Biochemist: Which surface of the cell division protein ZapA does this minibinder cover?

Structural biologist: A largely helical one, with nonpolar patches bordered by charged side chains. Two binder helices lie against it. The structures and binding effects here are all computed, not measured, and may be mistaken.

Biochemist: The target, from Pseudomonadota, is: MPLVNVMVNGRAYTIACDEGEEEHLKGLAAQVDLKAREVLSSVGQVGDARMMLMAALLMADEHQEMSGKIAAGSVSEGEKKSLHLRAEEAESTAADALESAAKRLEDIAARLAHA

The starting binder is: SGEEKEKLKEGIKDFEKQVKILKKGIRRFKKALRRMKAQGGKATEEERKKPKRTLLILIMFFLMLTRDAQILIRLVKAQ

Co-folded model of the target and the binder:
């Protein structure tokens, strides 16, 4: 049974695979690594478990998005621009809410440190 | 036990660090949104997808930290 070495988020893993599937598995690991790098660039190093979970969730979200596109009709360039602008406004509002919520987590951290 | 108290203090310290990382990530995301708005549609289609993905990552991280906070609160109360 062949063994293949893959790198994800800077860590090496040795995985047993079927004969002839070594390159395929390396390709899959490279896709996982790309998502892990996306998490790293967005938030930084948060620990291996959180990194892998977030990478997996990004891949799952991408898979669901592809399924949703099957149902979508065509959209003009003007409609695309309008939708992206509205999405940016919603994203800005969500970021402000997250900032307020993160401040509350910071307050909790301070109280825990004094406990 | 003393070992359990020391592990708890290490967990609290890690939680503080992770909250700071989350806050920094949110600030960087807000800066990226302002830059994209200033570009006025010059961004590529792939660049326009990145804010959605970054927001998802930040929400996931926040939710994980919220659960960590709940666990730490319970452990502190059990001491």
């Amino acid at each position: 049974m062949p063994l293949v070495n893959v790198m994800v988020n800077g860590r090496a893993y040795t995985i047993a695979c079927d004969e002839g599937e070594e390159e395929h598995l390396k390709g899959l690991a490279a896709q996982v690594d790309l998502k892990a790098r996306e998490v790293l660039s967005s938030v930084g190093q948060v620990g291996d478990a959180r990194m892998m979970l977030m990478a997996a969730l990004l891949m799952a979200d991408e898979h669901q998005e592809m399924s949703g596109k099957i149902a979508a009709g065509s959209v003009s360039e003007g409609e695309k621009k309008s939708l992206h602008l509205r999405a940016e406004e919603a994203e800005s509002t969500a970021a402000d809410a997250l900032e307020s919520a993160a401040k509350r987590l910071e307050d909790i951290a301070a109280r825990l440190a004094h406990a | 036990s003393g070992e359990e108290k020391e592990k708890l203090k290490e967990g609290i310290k890690d939680f503080e660090k992770q909250v700071k990382i989350l806050k920094k990530g949110i600030r960087r995301f807000k800066k990226a949104l302002r830059r994209m708005k200033a570009q006025g549609g010059k961004a590529t289609e792939e660049e326009r997808k990145k804010p959605k993905r970054t927001l998802l990552i930040l929400i996931m991280f926040f939710l994980m930290l919220t659960r960590d906070a709940q666990i730490l609160i319970r452990l502190v109360k059990a001491q």

Each step edits the reference, meaning the best binder so far. First comes Ile21→Asn, where the isoleucine grazes target Val43 and Gln45. Is this variant going to bind worse?

Structural biologist: No, it is predicted to bind better, and becomes the reference. Asparagine grazes the same residues. Elsewhere, binder Ile57 gains target Met54 and binder Ile73 gains target Ile108, while binder Arg53 loses a salt bridge to target Glu62. The gain may be indirect, since the local contacts don't explain it.

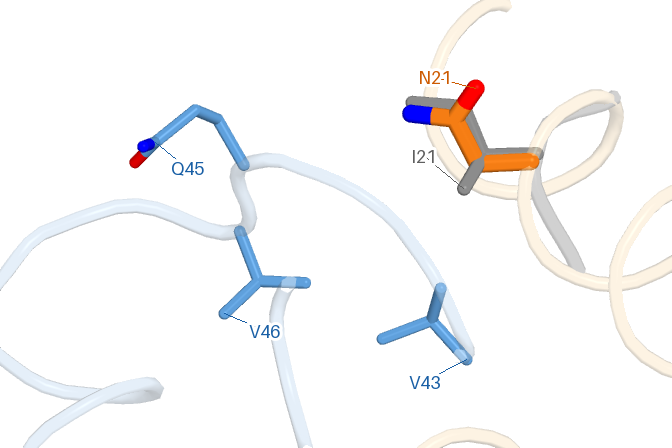
Ile21→Asn by target Val43, Gln45 and Val46, with the old side chain gray, the new one orange and target residues blue. Dashes in these pictures mark polar contacts in a single prediction; only those that persist from model to model count as bonds in the text.

Biochemist: Leu55 rests against target Glu91 and Ala94. What would you expect from Leu55→Val?

Structural biologist: Expect roughly unchanged binding, so the reference stays. Valine keeps Glu91 but loses Ala94, while binder Leu58 picks up target Leu98. A shorter nonpolar side chain seems sufficient.

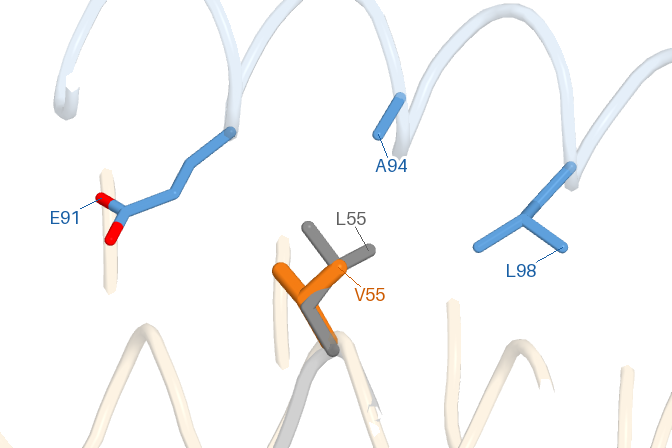
Leu55→Val with target Glu91, Ala94 and Leu98.

Biochemist: Now Lys30→Asn, Leu55→Asn and Ile57→His together. Lys30 touches target Ala95 and pairs with Asp96 and Glu99, Leu55 is as before, and Ile57 nestles among target Glu38, Val39, Ser42, Val43, Met54 and Leu58. Is this a better binder?

Structural biologist: No, it's predicted to be far poorer, with no reliable placement on the target. Removing a charge and making two packing residues polar could each hurt, but their effects can't be separated.

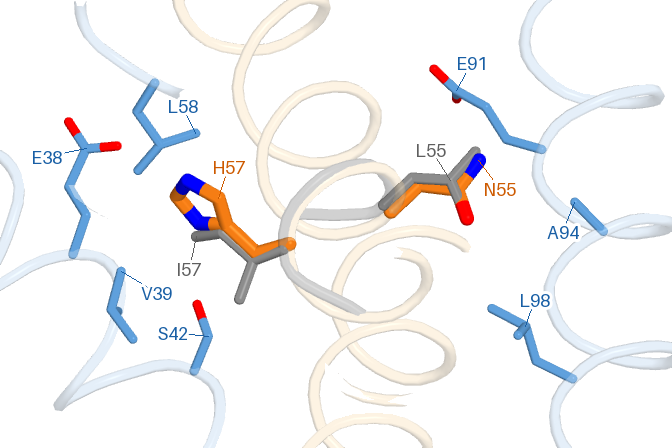
Ile57→His and Leu55→Asn, laid onto the earlier pose, near target Val39, Leu58, Glu91 and Ala94.

Biochemist: Met64 lies against target Arg50, Leu53 and Met54. Sort Met64→Phe: stronger binder, weaker binder or no change?

Structural biologist: Stronger by a wide margin in the prediction, so it is carried forward. Phenylalanine has the same partners, though binder Phe15 loses target Leu105. A broad, rigid ring probably fills this patch better than a flexible chain.

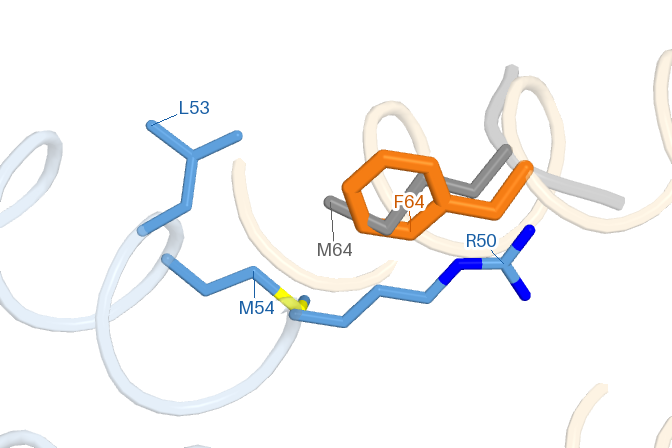
Met64→Phe with target Arg50, Leu53 and Met54.

Biochemist: Arg53 leans on target Glu38 and Leu58, forming a salt bridge with the glutamate. Will Arg53→Ala bind worse?

Structural biologist: Yes, worse, as modelled. Alanine hardly reaches either residue. Losing both the charge pair and the long side chain's packing is the likely cost.

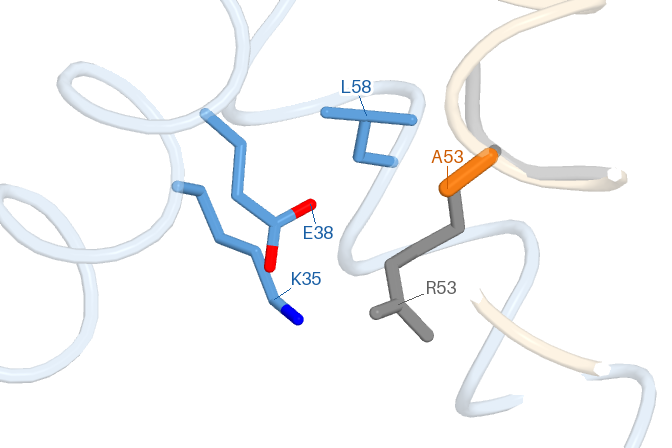
Arg53→Ala with target Lys35, Glu38 and Leu58.

Biochemist: In the reference, Lys52 forms a salt bridge with target Asp61. What should I expect from Lys52→Arg?

Structural biologist: Expect about the same binding. Arginine pairs with both Asp61 and Glu65 on the target, yet earns no place in the reference. Either positive side chain seems to serve this acidic spot.

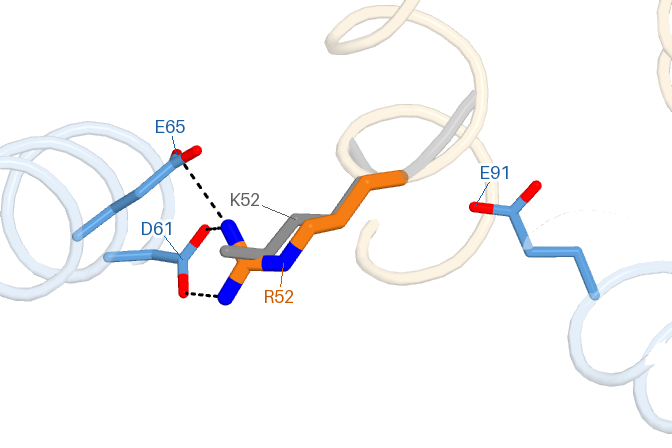
Lys52→Arg with target Asp61, Glu65 and Glu91.

Biochemist: Next are Lys30→His, Arg48→Gln and Thr54→Phe. Lys30 still meets target Ala95, Asp96 and Glu99, Arg48 lies against target His84, and Thr54 skims target Ser42. Does this beat the reference?

Structural biologist: No, it's a poorer binder by prediction. Glutamine keeps His84 and phenylalanine settles against Ser42. Histidine keeps Ala95 but trades the salt bridges for a hydrogen bond to Glu99. That trade may be the cost, though no edit is isolated.

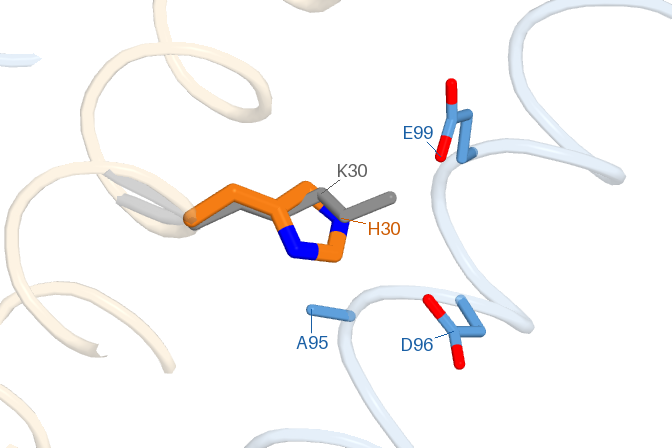
Lys30→His with target Ala95, Asp96 and Glu99.

Biochemist: Take Gly25→Ala, Leu33→Ile and Asp68→Asn. Gly25 just reaches target Ser42, Leu33 contacts target Glu91 and Ser92, and Asp68 pairs with target Arg50. Stronger, weaker or unchanged?

Structural biologist: Much weaker, in the model. Alanine brushes target Ser42 and Val43, isoleucine keeps only Glu91, and asparagine gives up the salt bridge. Binder Lys37 gains target Glu88. Leaving Arg50 without that partner is plausibly costly, but the other edits may contribute.

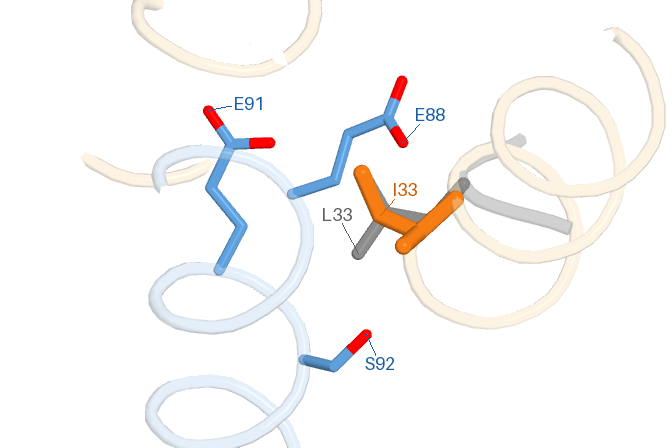
Leu33→Ile with target Glu88, Glu91 and Ser92.

Biochemist: Then Ile26→Trp, Phe62→Leu and Phe64→Asp. On the target, Ile26 covers Leu98 and Glu99, Phe62 covers Leu98, Ala101 and Leu105, and Phe64 covers Arg50, Leu53 and Met54. Is binding going to be worse?

Structural biologist: Yes, predicted to be far worse, and no trustworthy complex emerges. Aspartate would put a charge against nonpolar Leu53 and Met54, and tryptophan may be too bulky. Both explanations are conjecture.

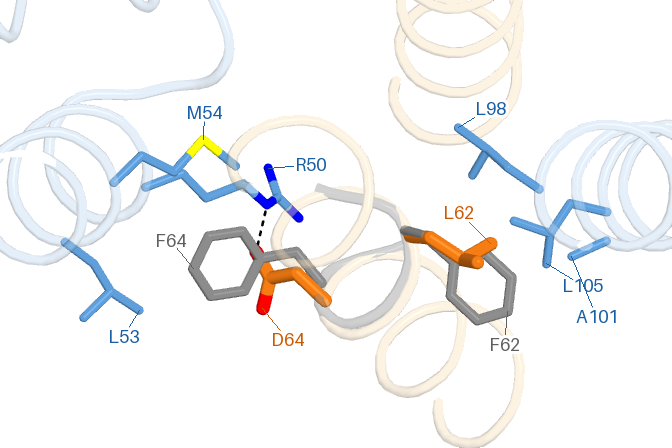
Phe62→Leu and Phe64→Asp near target Arg50, Leu53, Met54, Leu98 and Leu105.

Biochemist: What would you expect from Asn21→Ile, Pro51→Arg and Leu65→Glu? The old residues make only glancing contacts: Asn21 with target Ser42 and Val43, Pro51 with target Glu91, and Leu65 with target Leu105.

Structural biologist: Expect much weaker binding. Isoleucine grazes Val43, arginine pairs with target Glu88 and Glu91, and glutamate pairs with target Arg50. However, binder Leu56 loses target Leu58 and binder Ile57 loses target Met54, despite added packing from binder Lys30 and Phe61. The new salt bridges apparently can't offset disturbed packing, and undoing the first step may also matter.

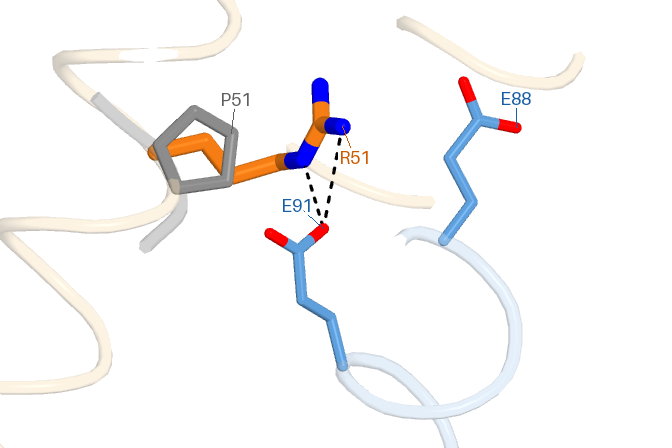
Pro51→Arg with target Glu88 and Glu91.

Biochemist: Leu55→Val returns, now alongside Phe64. The leucine still contacts target Glu91 and Ala94. Is this version the better binder?

Structural biologist: No, they're predicted to be on par, and leucine stays. Valine again holds only Glu91, suggesting that the Ala94 contact contributes little.

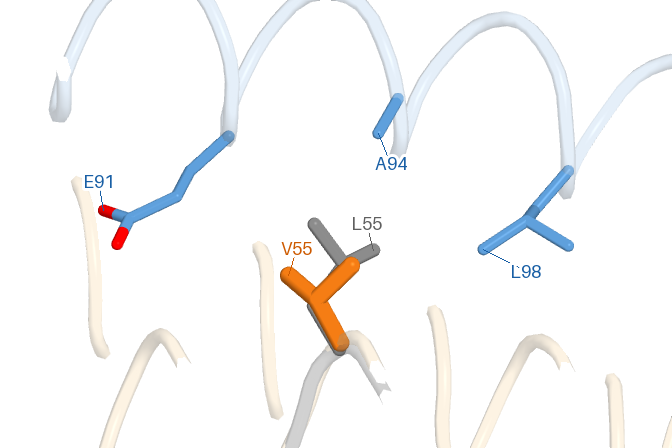
Leu55→Val beside target Glu91, Ala94 and Leu98.

Biochemist: Glu16 sits against target Ala109. Which bin for Glu16→His: stronger, weaker or no change?

Structural biologist: No change is predicted. Histidine makes the same contact, which presumably doesn't depend on a negative charge.

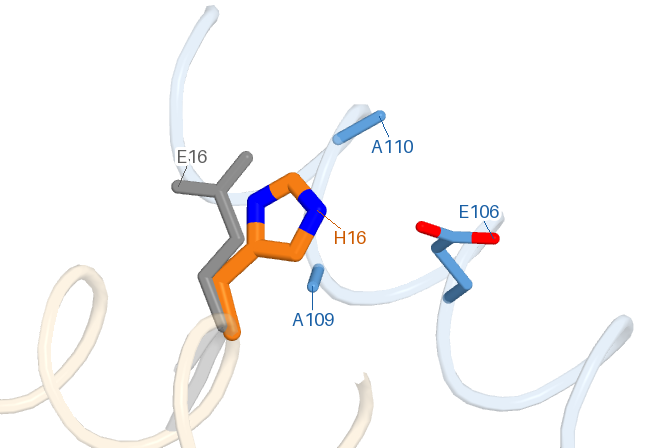
Glu16→His with target Glu106, Ala109 and Ala110.

Biochemist: Phe61 touches target Val43 and Val46. Is Phe61→Leu going to bind worse?

Structural biologist: No, about equally in the model. Leucine keeps Val43 and lets go of Val46, so the ring's extra reach seems dispensable.

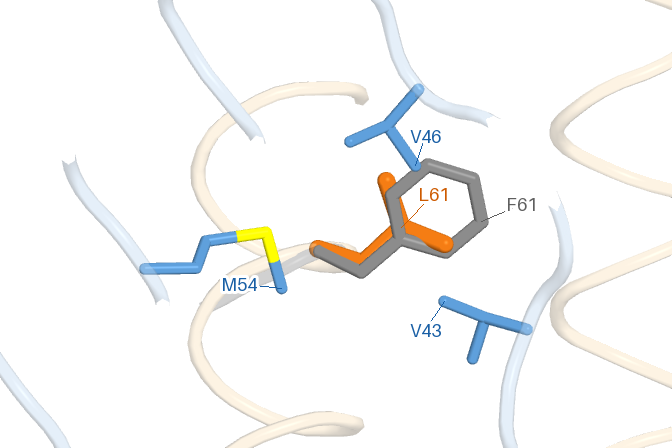
Phe61→Leu with target Val43, Val46 and Met54.

Biochemist: Back to Arg53, with its salt bridge to target Glu38 and its contact with target Leu58. What do you expect from Arg53→Glu?

Structural biologist: Expect far weaker binding. Glutamate finds no stable partner and the binder shifts. Binder Leu56 loses target Asp61, and binder Ile57 loses target Glu38 and Val39, although binder Lys37 gains target Glu88. Repulsion from Glu38 would explain why reversing the charge costs more than removing it.

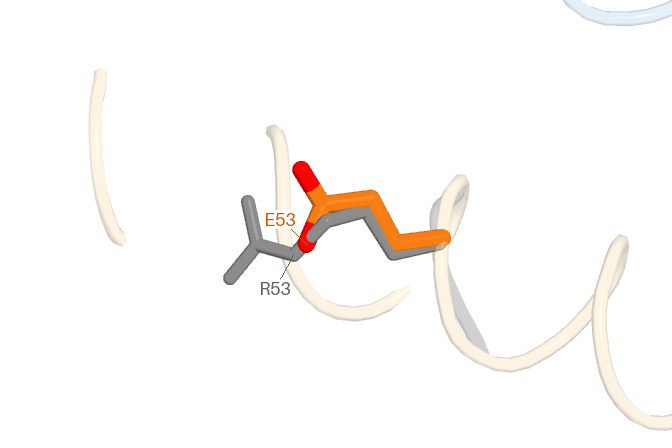
Arg53→Glu, with the old binder laid onto the new pose and no target residue near enough to draw.

Biochemist: Now Ile57→Met alone, in the pocket of target Glu38, Val39, Ser42, Val43, Met54 and Leu58. Does it improve on the reference?

Structural biologist: No, the prediction is far poorer. Methionine keeps every partner but Val43, while binder Arg53 no longer packs against target Glu38 and binder Leu56 loses target Leu58. The pocket seems to need isoleucine's compact, branched shape, beyond mere nonpolar character.

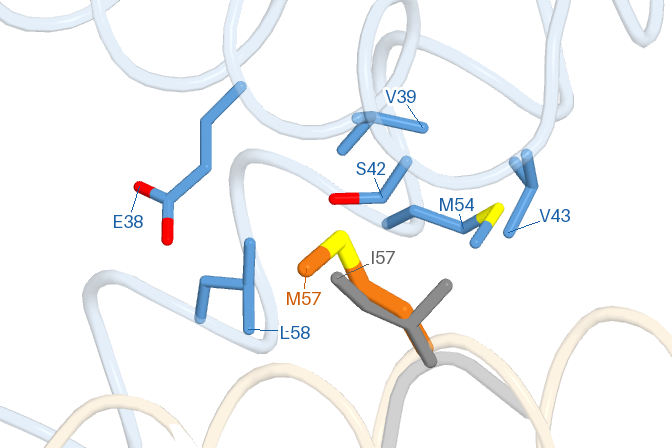
Ile57→Met with target Glu38, Val39, Ser42, Val43, Met54 and Leu58.

Biochemist: Leu72 rests on target Leu112. Is Leu72→Ser stronger, weaker or no different?

Structural biologist: No different, as computed. Serine scarcely reaches Leu112, but other binder residues, such as Ile12 and Val76, may cover it well enough.

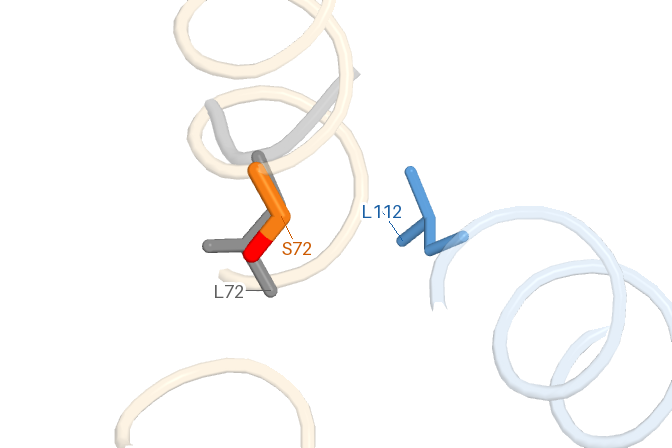
Leu72→Ser with target Leu112.

Biochemist: Here is Phe62→Leu by itself, where the ring meets target Leu98, Ala101 and Leu105. Will it bind worse?

Structural biologist: No, about equally by prediction, so phenylalanine stays. Leucine keeps the same partners, binder Phe15 regains target Leu105, and binder Arg48 pairs with target Glu88. This suggests that the earlier combination containing this edit owes its loss mainly to Ile26→Trp, Phe64→Asp or both.

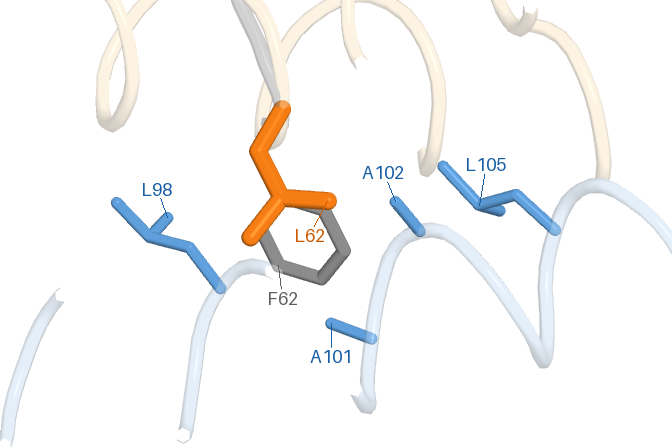
Phe62→Leu with target Leu98, Ala101, Ala102 and Leu105.

Biochemist: Consider Lys17→Arg, Leu33→Ile and Pro51→Ser. Lys17 has no consistent target contact, Leu33 lies against target Glu91 and Ser92, and Pro51 grazes that same glutamate. What would you expect?

Structural biologist: Expect stronger binding, and all three are carried forward. Arginine brushes target Gln45, isoleucine keeps both partners, and serine hydrogen-bonds to Glu91. Binder Lys37 gains target Glu88, while binder Leu55 loses Glu91 and binder Arg53 nears the like-charged target Lys35. Serine may help through that bond or by easing the helix backbone, but the credit can't be divided.

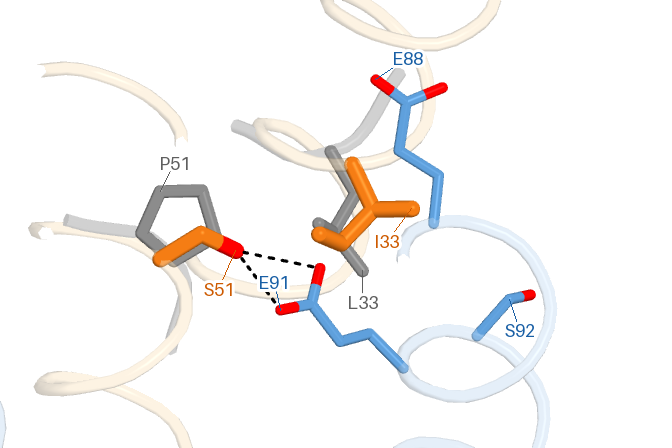
Leu33→Ile and Pro51→Ser with target Glu88, Glu91 and Ser92.

Biochemist: Which design is best overall?

Structural biologist: That last one, with a confidently modelled interface and far better predicted binding than the start. It carries Lys17→Arg, Ile21→Asn, Leu33→Ile, Pro51→Ser and Met64→Phe: SGEEKEKLKEGIKDFERQVKNLKKGIRRFKKAIRRMKAQGGKATEEERKKSKRTLLILIMFFLFLTRDAQILIRLVKAQ

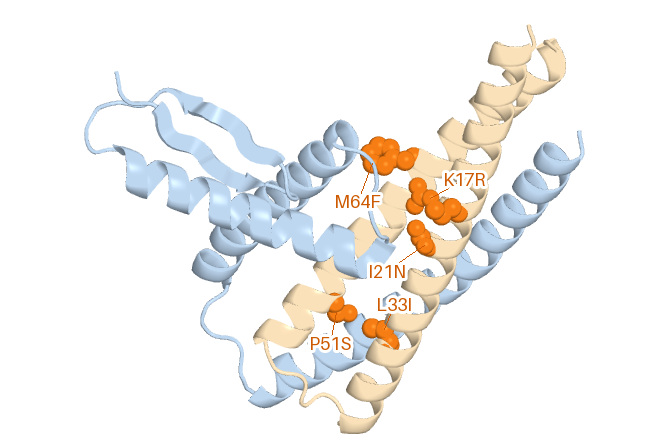
The whole final complex, target pale blue and binder pale orange, with side chains that differ from the start as orange spheres.

Biochemist: So what does this target want from a binder?

Structural biologist: The predictions favor well-fitted nonpolar side chains flanked by complementary charges. The clearest preferences are binder Phe64 against target Arg50, Leu53 and Met54, branched Ile57 in the pocket around target Val39 and Leu58, and positive Arg53 facing target Glu38. Asparagine is favored over isoleucine at binder position 21, for unclear reasons.

Evidence from combined edits more tentatively supports keeping binder Lys30 by target Asp96 and Glu99, keeping binder Asp68 by target Arg50, and adopting Arg17, Ile33 and Ser51 as a set. Taken singly, binder positions 55, 61 and 62 accept smaller nonpolar residues, 52 accepts lysine or arginine, 16 tolerates histidine and 72 tolerates serine.

The predictions argue against shortening binder Arg53 to alanine, making it acidic, or reshaping Ile57 to methionine. Less certainly, they also discourage putting charge on the nonpolar patch under binder Phe64, or adding salt bridges at the expense of central packing.